Target, a thialysine N-epsilon-acetyltransferase-like protein (isoform X1) from Sycon ciliatum: MSVKDLKETMAEPVRLREATAEDMPAVSGLLKAFLPFVEEPGLHEMVTTEDLIRDGFGDRRYFTILLLELVKDGEAALAIGYTMYFYKYSYGGRSLYMEAIFVLPEHHRKGYGKVIMRHLAKLALENHCRSLTWQGVLDRPSANFYRSLGAKDRSDVSDFQLDVEGMMGLIEGAT

Starting design, a 74-residue minibinder: MRFKGKKLTPEQREEAKERLKKYLGEDVSDEDLDDLIDFAANFVGDFDLSPAQFVSVVYAFYKNPEAIEKLSKQ

The predicted pose of the binder on its target:
Amino acid sequence: MSVKDLKETMAEPVRLREATAEDMPAVSGLLKAFLPFVEEPGLHEMVTTEDLIRDGFGDRRYFTILLLELVKDGEAALAIGYTMYFYKYSYGGRSLYMEAIFVLPEHHRKGYGKVIMRHLAKLALENHCRSLTWQGVLDRPSANFYRSLGAKDRSDVSDFQLDVEGMMGLIEGAT
Amino acid sequence: MRFKGKKLTPEQREEAKERLKKYLGEDVSDEDLDDLIDFAANFVGDFDLSPAQFVSVVYAFYKNPEAIEKLSKQ
């Protein structure tokens, strides 16, 4: 191991912890501080802390969040990122779907993205999933990171969407 | 031990600063840190947080003044 390799491997200790409802203000902060959505009108269309508590910890759970925490002095002291996931089912069986992965930019290039992805892969295998799946923007630097992990982009498959107005229009047009 | 953002006691504010100084750069003035804490306190409102949870909110905004400005004008 070279001196350069030693310097590159001296990142701060981190852990992943399942978030509780009490963590949702911090998750909301991470979501809002660094998303490109800070433009109108997307800003007030974003989930609120109350939405996250309702939908993550209410009668039906729509997602699970793991917090990436920087551990200092033996304590989990600081949330510096998160991942959000749920399980989905298709003709290929159960998969773990990663809806989001985020690490604060000042903590990039420390291997933390890989820490998260390894944990999700382990979790997926422990839960008998046949895949770990997600969507990414192919022309962003994150796509290179995903490919470096051995992930393959799938062929030209697009998601279709009807927003609320579109859904209402469709319903109202029925006879 | 629990933090309610809008009602931070002086003791809670100092605890938050002590925790944050472990992670922040040396060039953050005490005034800048107070401003960040004030923003985070308003952002979390009445939610009841541990010290670590509150500090995480402050830290999420630490290097993003654009987000602070936009959210403050809302």

The site combined a target helix, running through Pro25, Ala26, Gly29, Leu30, Lys32 and Ala33, with a neighboring strand carrying Leu78, Ala79 and Ile80. The binder's third helix bridged the two: Val57, Ala60 and Phe61 faced the helix, while Ser56 and Tyr59 faced the strand. Around them, the binder contributed Tyr23 from its first helix, Phe43 from its second, Phe47 from a loop and Leu71 from its fourth helix.

All structures were computer models, and all effects on binding were predicted from them rather than measured.

## Variant 1: Y23H, F43L, A60E, F61A

Together, Y23H, F43L, A60E and F61A ranked far worse than the starting design, which remained the running best. Binder Tyr23 had rested against target Leu70, Lys72 and Leu78, and the other three residues had surrounded target Gly29. The variant could not be placed reliably. Shedding aromatic surface while pushing a carboxylate toward target Leu30 was plausibly costly, but the effects could not be separated.

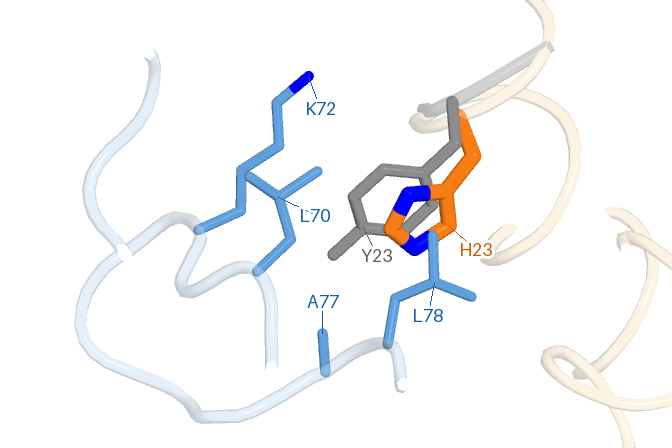
Y23H, overlaid on the earlier pose, with the old side chain gray, the new one orange, and target Leu70, Lys72, Ala77 and Leu78 blue. Throughout, dashed lines are the polar contacts of just the one model drawn; the text goes by what most predictions agree on, which may be fewer bonds.

## Variant 2: F43Y, Y59L

The pair F43Y and Y59L was predicted to be deleterious. Binder Phe43 had lain along target Ser28, Gly29 and Lys32, while binder Tyr59 had covered target Leu78, Ile80 and Leu104 and hydrogen-bonded to His107. No dependable pose emerged, though leucine could have supplied neither the reach nor the hydroxyl of that tyrosine.

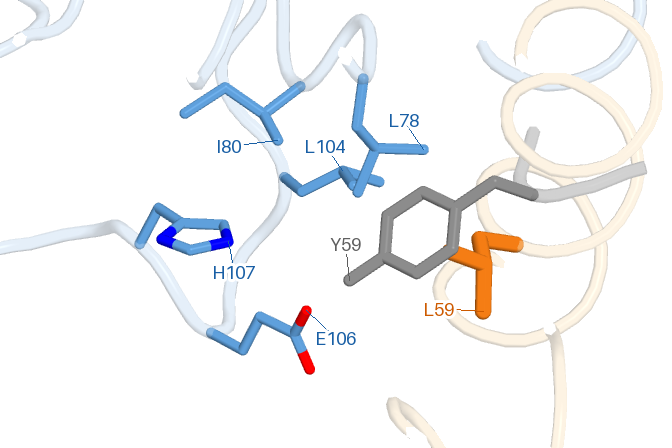
Y59L beside target Leu78, Ile80, Leu104 and His107.

## Variant 3: A60N, F61L, N64F, Q74G

Combining A60N, F61L, N64F and Q74G was computed to be highly unfavorable. Binder Ala60 and Phe61 had sat against the target helix, Asn64 had bonded to the backbone of target Ala33, and Gln74 had touched target Leu43. The new arrangement was uncertain; crowding at position 60 and loss of the Asn64 amide were both candidate causes.

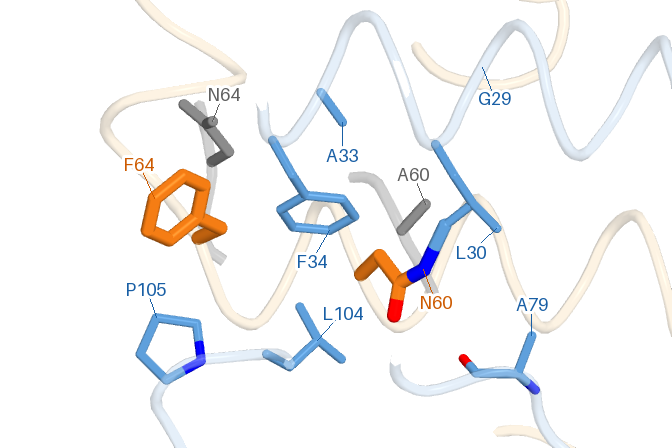
A60N and N64F near target Gly29, Leu30, Ala33 and Phe34.

## Variant 4: V44D, F47W

V44D with F47W ranked worse than the running best. Binder Asp44 hydrogen-bonded to target Ser28 and Thr49, whereas valine had only grazed Pro25. Binder Trp47 kept the old ring's contacts with target Pro25, Thr49 and Ile53, but not Glu50. Farther away, binder Lys22 and Tyr23 lost their hold on target Lys72, so the local gains may have come at the expense of that edge.

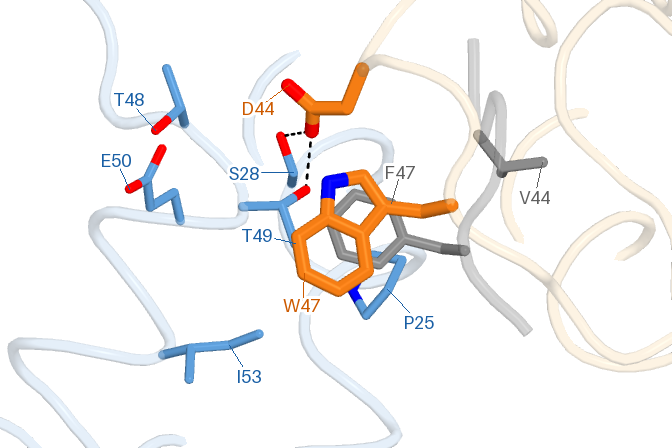
F47W and V44D with target Pro25, Ser28, Thr49 and Ile53.

## Variant 5: F61R, K63Y

F61R and K63Y were predicted to diminish binding sharply. Binder Phe61 had covered target Gly29 and Ala33, while binder Lys63 had no consistent partner. With no trustworthy model of the complex, I could only infer that a charged guanidinium suited this small nonpolar patch poorly.

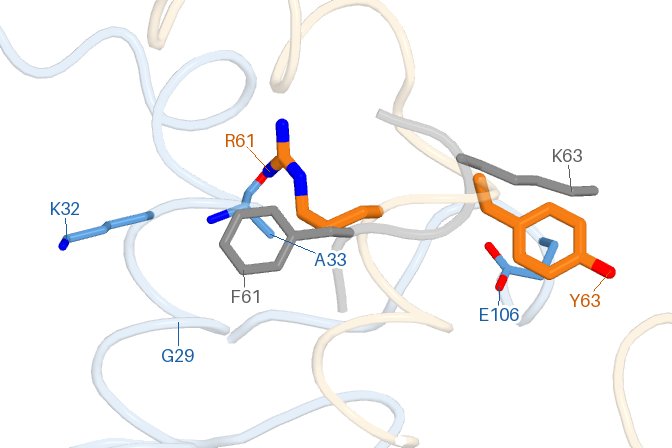
F61R and K63Y alongside target Gly29, Lys32, Ala33 and Glu106.

## Variant 6: F47Y, V55I, K70R, L71M

The set F47Y, V55I, K70R and L71M was predicted to be neutral and was not kept. Binder Tyr47 preserved most of the phenylalanine's contacts, Ile55 settled against target Leu78, and Arg70 reached target Pro36. Binder Met71 retained target Lys32 but lost Leu43. These conservative exchanges apparently either balanced out or mattered little.

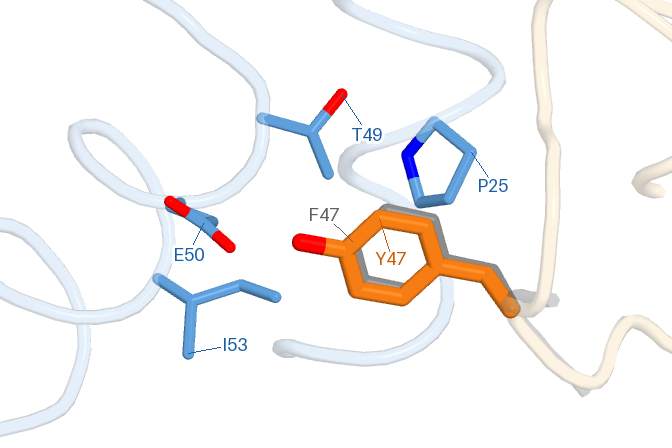
F47Y next to target Pro25, Thr49, Glu50 and Ile53.

## Variant 7: Y23A, V57F

Y23A plus V57F was predicted to be severely damaging. Alanine removed the binder ring that had leaned on target Leu70, Lys72 and Leu78, and phenylalanine added bulk where binder Val57 had fitted against target Pro25 and Ala26. Either a gap or a clash could have explained why no convincing pose was found.

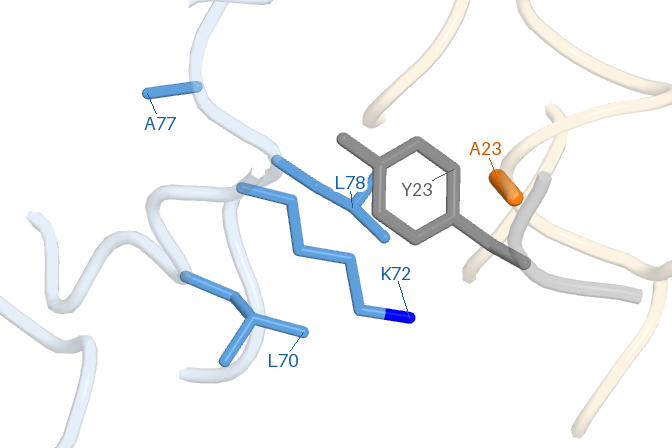
Y23A among target Leu70, Lys72, Ala77 and Leu78.

## Variant 8: F47Y, A60L

With F47Y and A60L, the design ranked far worse, and its placement was unresolved. Tyrosine at 47 had been tolerated in variant 6, so suspicion fell on A60L. The methyl of binder Ala60 had pointed at target Gly29 and Leu30, probably with too little room for a leucine.

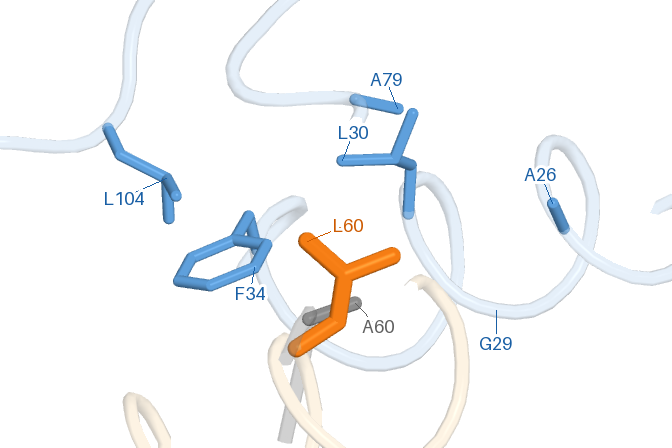
A60L with target Ala26, Gly29, Leu30 and Phe34.

## Variant 9: Q53R, S56K

Q53R and S56K were computed to be strongly unfavorable. Binder Gln53 had touched target Glu22 and hydrogen-bonded to Asp23, and binder Ser56 had bonded to the backbone of target Ala79. Despite those nearby acids, the added positive charges yielded no reliable complex. A long lysine probably could not reproduce serine's close approach to the strand.

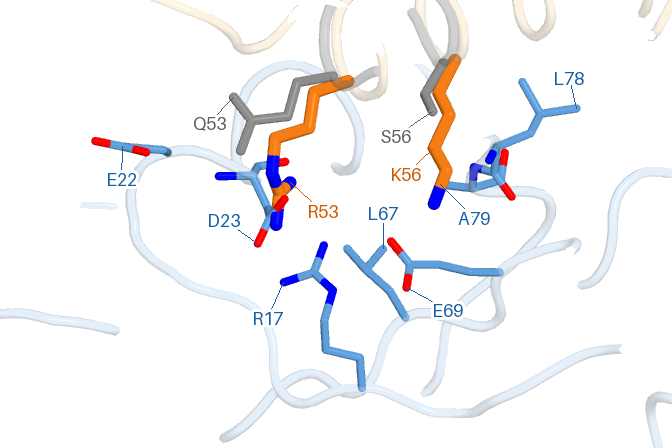
Q53R and S56K, overlaid on the earlier pose, near target Glu22, Asp23 and Ala79.

## Variant 10: K22D, V55F, A60L, N64M

The combination of K22D, V55F, A60L and N64M was predicted to be very deleterious. Binder Lys22 and Asn64 had hydrogen-bonded to target Lys72 and Ala33 respectively, and binder Val55 had only skimmed target Leu78. The new contacts could not be assigned. Leucine at 60 was again a suspect, though methionine also removed the hydrogen-bonding amide at 64.

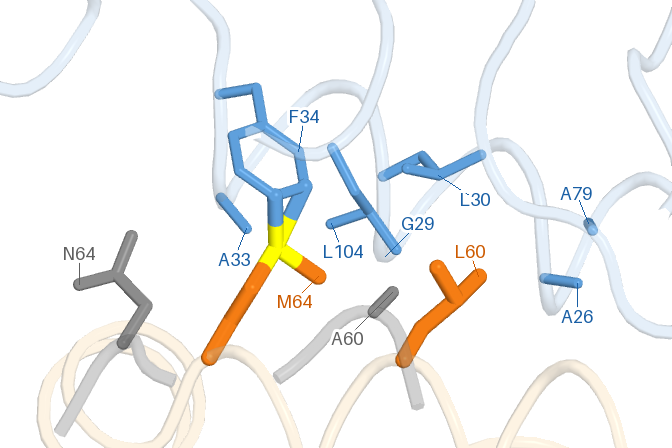
A60L and N64M beside target Gly29, Leu30, Ala33 and Phe34.

## Variant 11: Y59N, A60H, Y62A, K63Y

Y59N, A60H, Y62A and K63Y together ranked far below the running best. Binder Tyr62 and Lys63 had hardly engaged the target, whereas Tyr59 and Ala60 had been central. Although the pose was undetermined, the likelier problems were uncovering target Leu78, Ile80 and Leu104 and forcing an imidazole against the target helix.

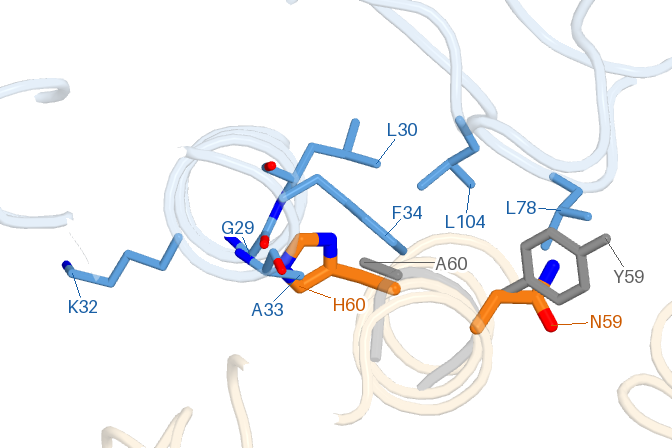
A60H and Y59N, superposed on the earlier pose, with target Gly29, Leu30, Leu78 and Leu104.

## Variant 12: F43M, Q53A

F43M with Q53A was predicted to be tolerated, ranking about level, and the starting design stayed the running best. Binder Met43 remained against target Lys32 and added a backbone hydrogen bond to it. Binder Ala53 gave up target Glu22 and Asp23, while binder Val57 picked up target Gly29 and Leu30. Neither the ring at 43 nor the amide at 53 seemed essential.

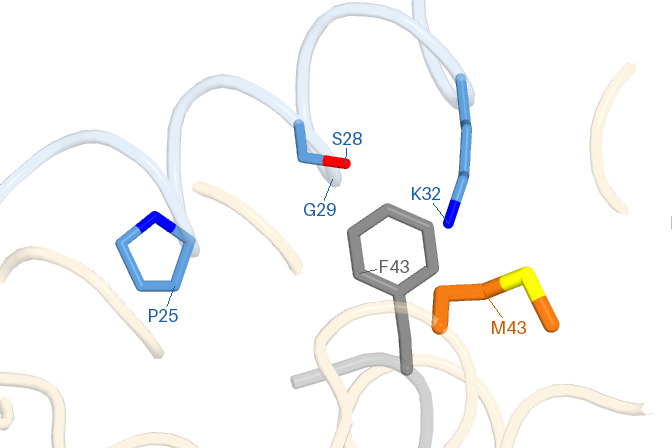
F43M near target Pro25, Ser28, Gly29 and Lys32.

## Variant 13: L49K, L71R

L49K and L71R were predicted to diminish binding. Binder Leu49 had contacted target Pro25, and binder Leu71 had lain against target Lys32 and Leu43. The variant had no well-defined pose, but both mutations put charge into nonpolar contacts, and the arginine may also have been repelled by target Lys32.

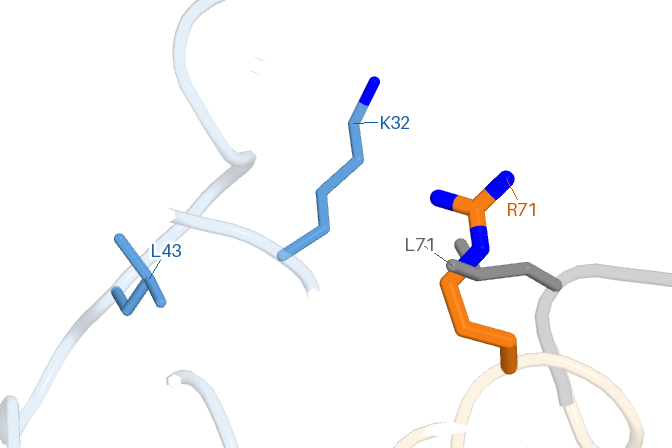
L71R beside target Lys32 and Leu43.

## Variant 14: F47Y, S56L

Pairing F47Y with S56L was computed to be highly unfavorable, and the geometry was again uncertain. Given the earlier tolerance of binder Tyr47, S56L was the likelier cause. Like lysine in variant 9, leucine added bulk and removed the hydroxyl suited to the backbone of target Ala79.

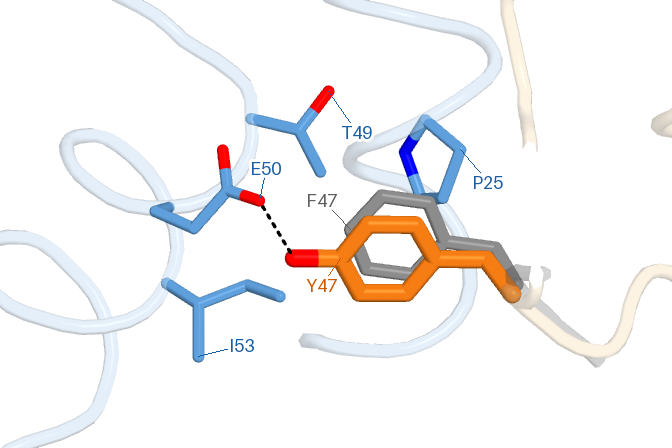
F47Y with target Pro25, Thr49, Glu50 and Ile53.

## Variant 15: K22N, F47L, F61L, Q74W

K22N, F47L, F61L and Q74W were jointly predicted to be very damaging. Binder Lys22, Phe47 and Gln74 had made outlying contacts, including target Lys72, Thr49 and Leu43 respectively, while binder Phe61 had covered target Gly29 and Ala33. No credible pose showed what replaced these. Every variant lacking Phe61 had fared badly, although none changed it alone.

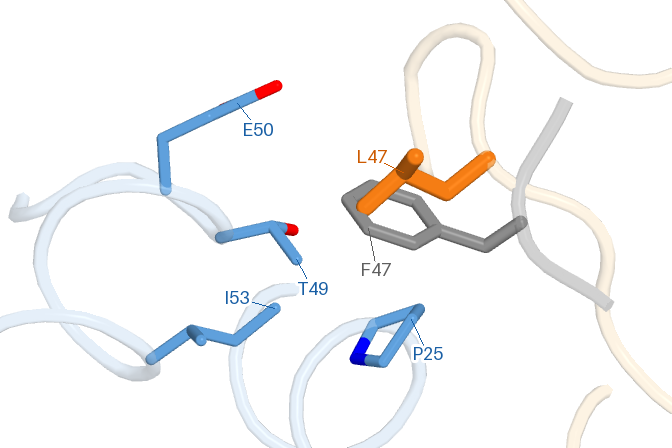
F47L alongside target Pro25, Thr49, Glu50 and Ile53.

## Variant 16: K63G, L71W

K63G and L71W were predicted to be beneficial, and both entered the running best. Binder Trp71 kept leucine's contact with target Lys32, hydrogen-bonded to that residue's backbone, and reached target Met46 in place of Leu43. Binder Gly63 brushed target Leu104 and Pro105, where lysine had made no lasting contact, and binder Phe43 withdrew from target Ser28 and Gly29. The indole's broad face and NH donor offered an attractive explanation, but the glycine may also have helped.

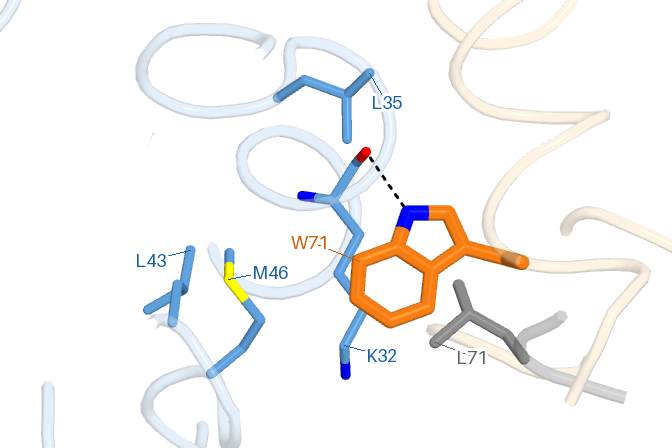
L71W among target Lys32, Leu35, Leu43 and Met46.

## Variant 17: F43A, E66K

Adding F43A and E66K ranked better than variant 16, and both were carried forward. Binder Ala43 made a backbone hydrogen bond with target Lys32 in place of the ring's packing. Binder Glu66 had only grazed target Val38, and lysine found no regular partner. Meanwhile, binder Phe47 lost target Pro25 and Thr49. The contacts did not readily explain the gain.

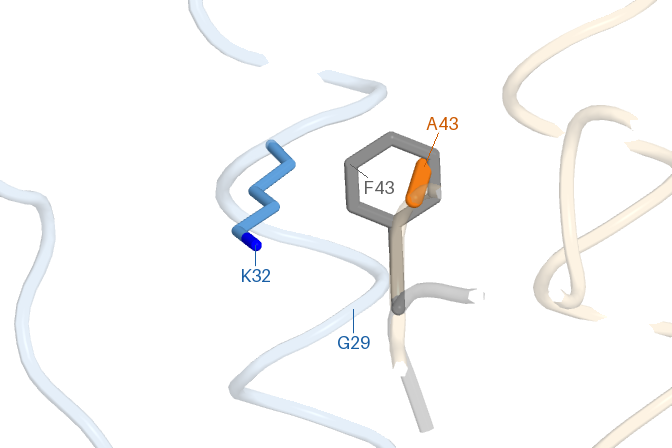
F43A next to target Gly29 and Lys32.

## Variant 18: D32R, N42K, F47D, A67V

On that background, D32R, N42K, F47D and A67V were predicted to boost binding, and all were kept. Where the phenylalanine had become idle, binder Asp47 touched target Pro25 and hydrogen-bonded to Thr49, a natural pairing of carboxylate and hydroxyl. Binder Val67 met target Ala33 as alanine had, but with a larger nonpolar side chain. Binder positions 32 and 42 made no persistent contact before or after, though their charges might have acted at a distance. No single mutation could be credited.

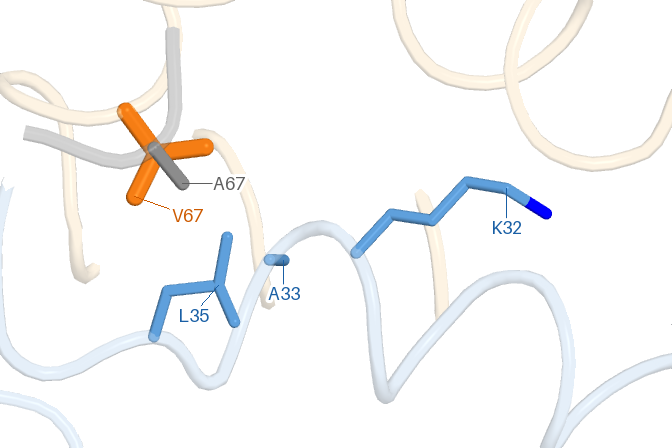
A67V near target Lys32, Ala33 and Leu35.

## The final design

Variant 18 was the overall best, ranking far better than the start and giving a confidently predicted interface. It carried D32R, N42K, F43A, F47D, K63G, E66K, A67V and L71W.

Final sequence: MRFKGKKLTPEQREEAKERLKKYLGEDVSDERLDDLIDFAAKAVGDDDLSPAQFVSVVYAFYGNPKVIEKWSKQ

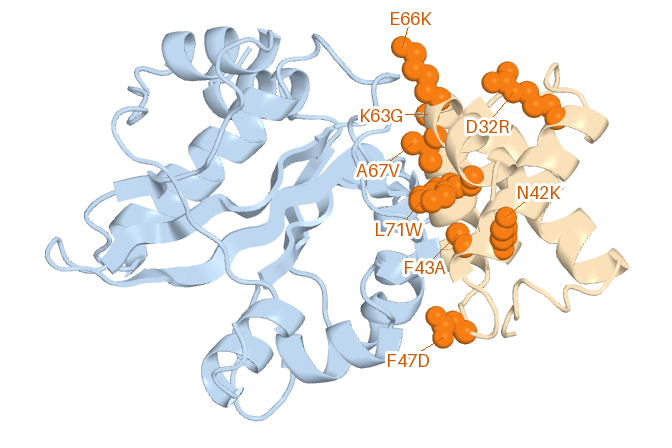
The whole final complex, with the target pale blue, the binder pale orange and side chains that differ from the start as orange spheres.

## What the predictions favored

The predictions favored a third binder helix with small residues at the closest approaches and aromatics beside them. In the final model, Ser56 bonded to the backbone of target Ala79, Val57 fitted against target Ala26, Gly29 and Leu30, and Ala60 met target Phe34. Binder Tyr59 covered target Leu78, Ile80 and Leu104 while bonding to His107, and binder Phe61 lay over target Lys32 and Ala33. On the flanks, the binder retained the Tyr23 ring against target Leu78 and the Asn64 amide against the target backbone at Ala33 and Leu35.

The predicted gains came around this core, in binders with tryptophan at 71, small residues at 43 and 63, valine at 67 and a short hydrogen-bond acceptor at 47. Because mutations always came in groups, these individual preferences remained inferences. With the same caution, the predictions argued against enlarging binder positions 56, 57 or 60, removing the aromatic side chains of Tyr23, Tyr59 or Phe61, and putting positive charge at 49 and 71.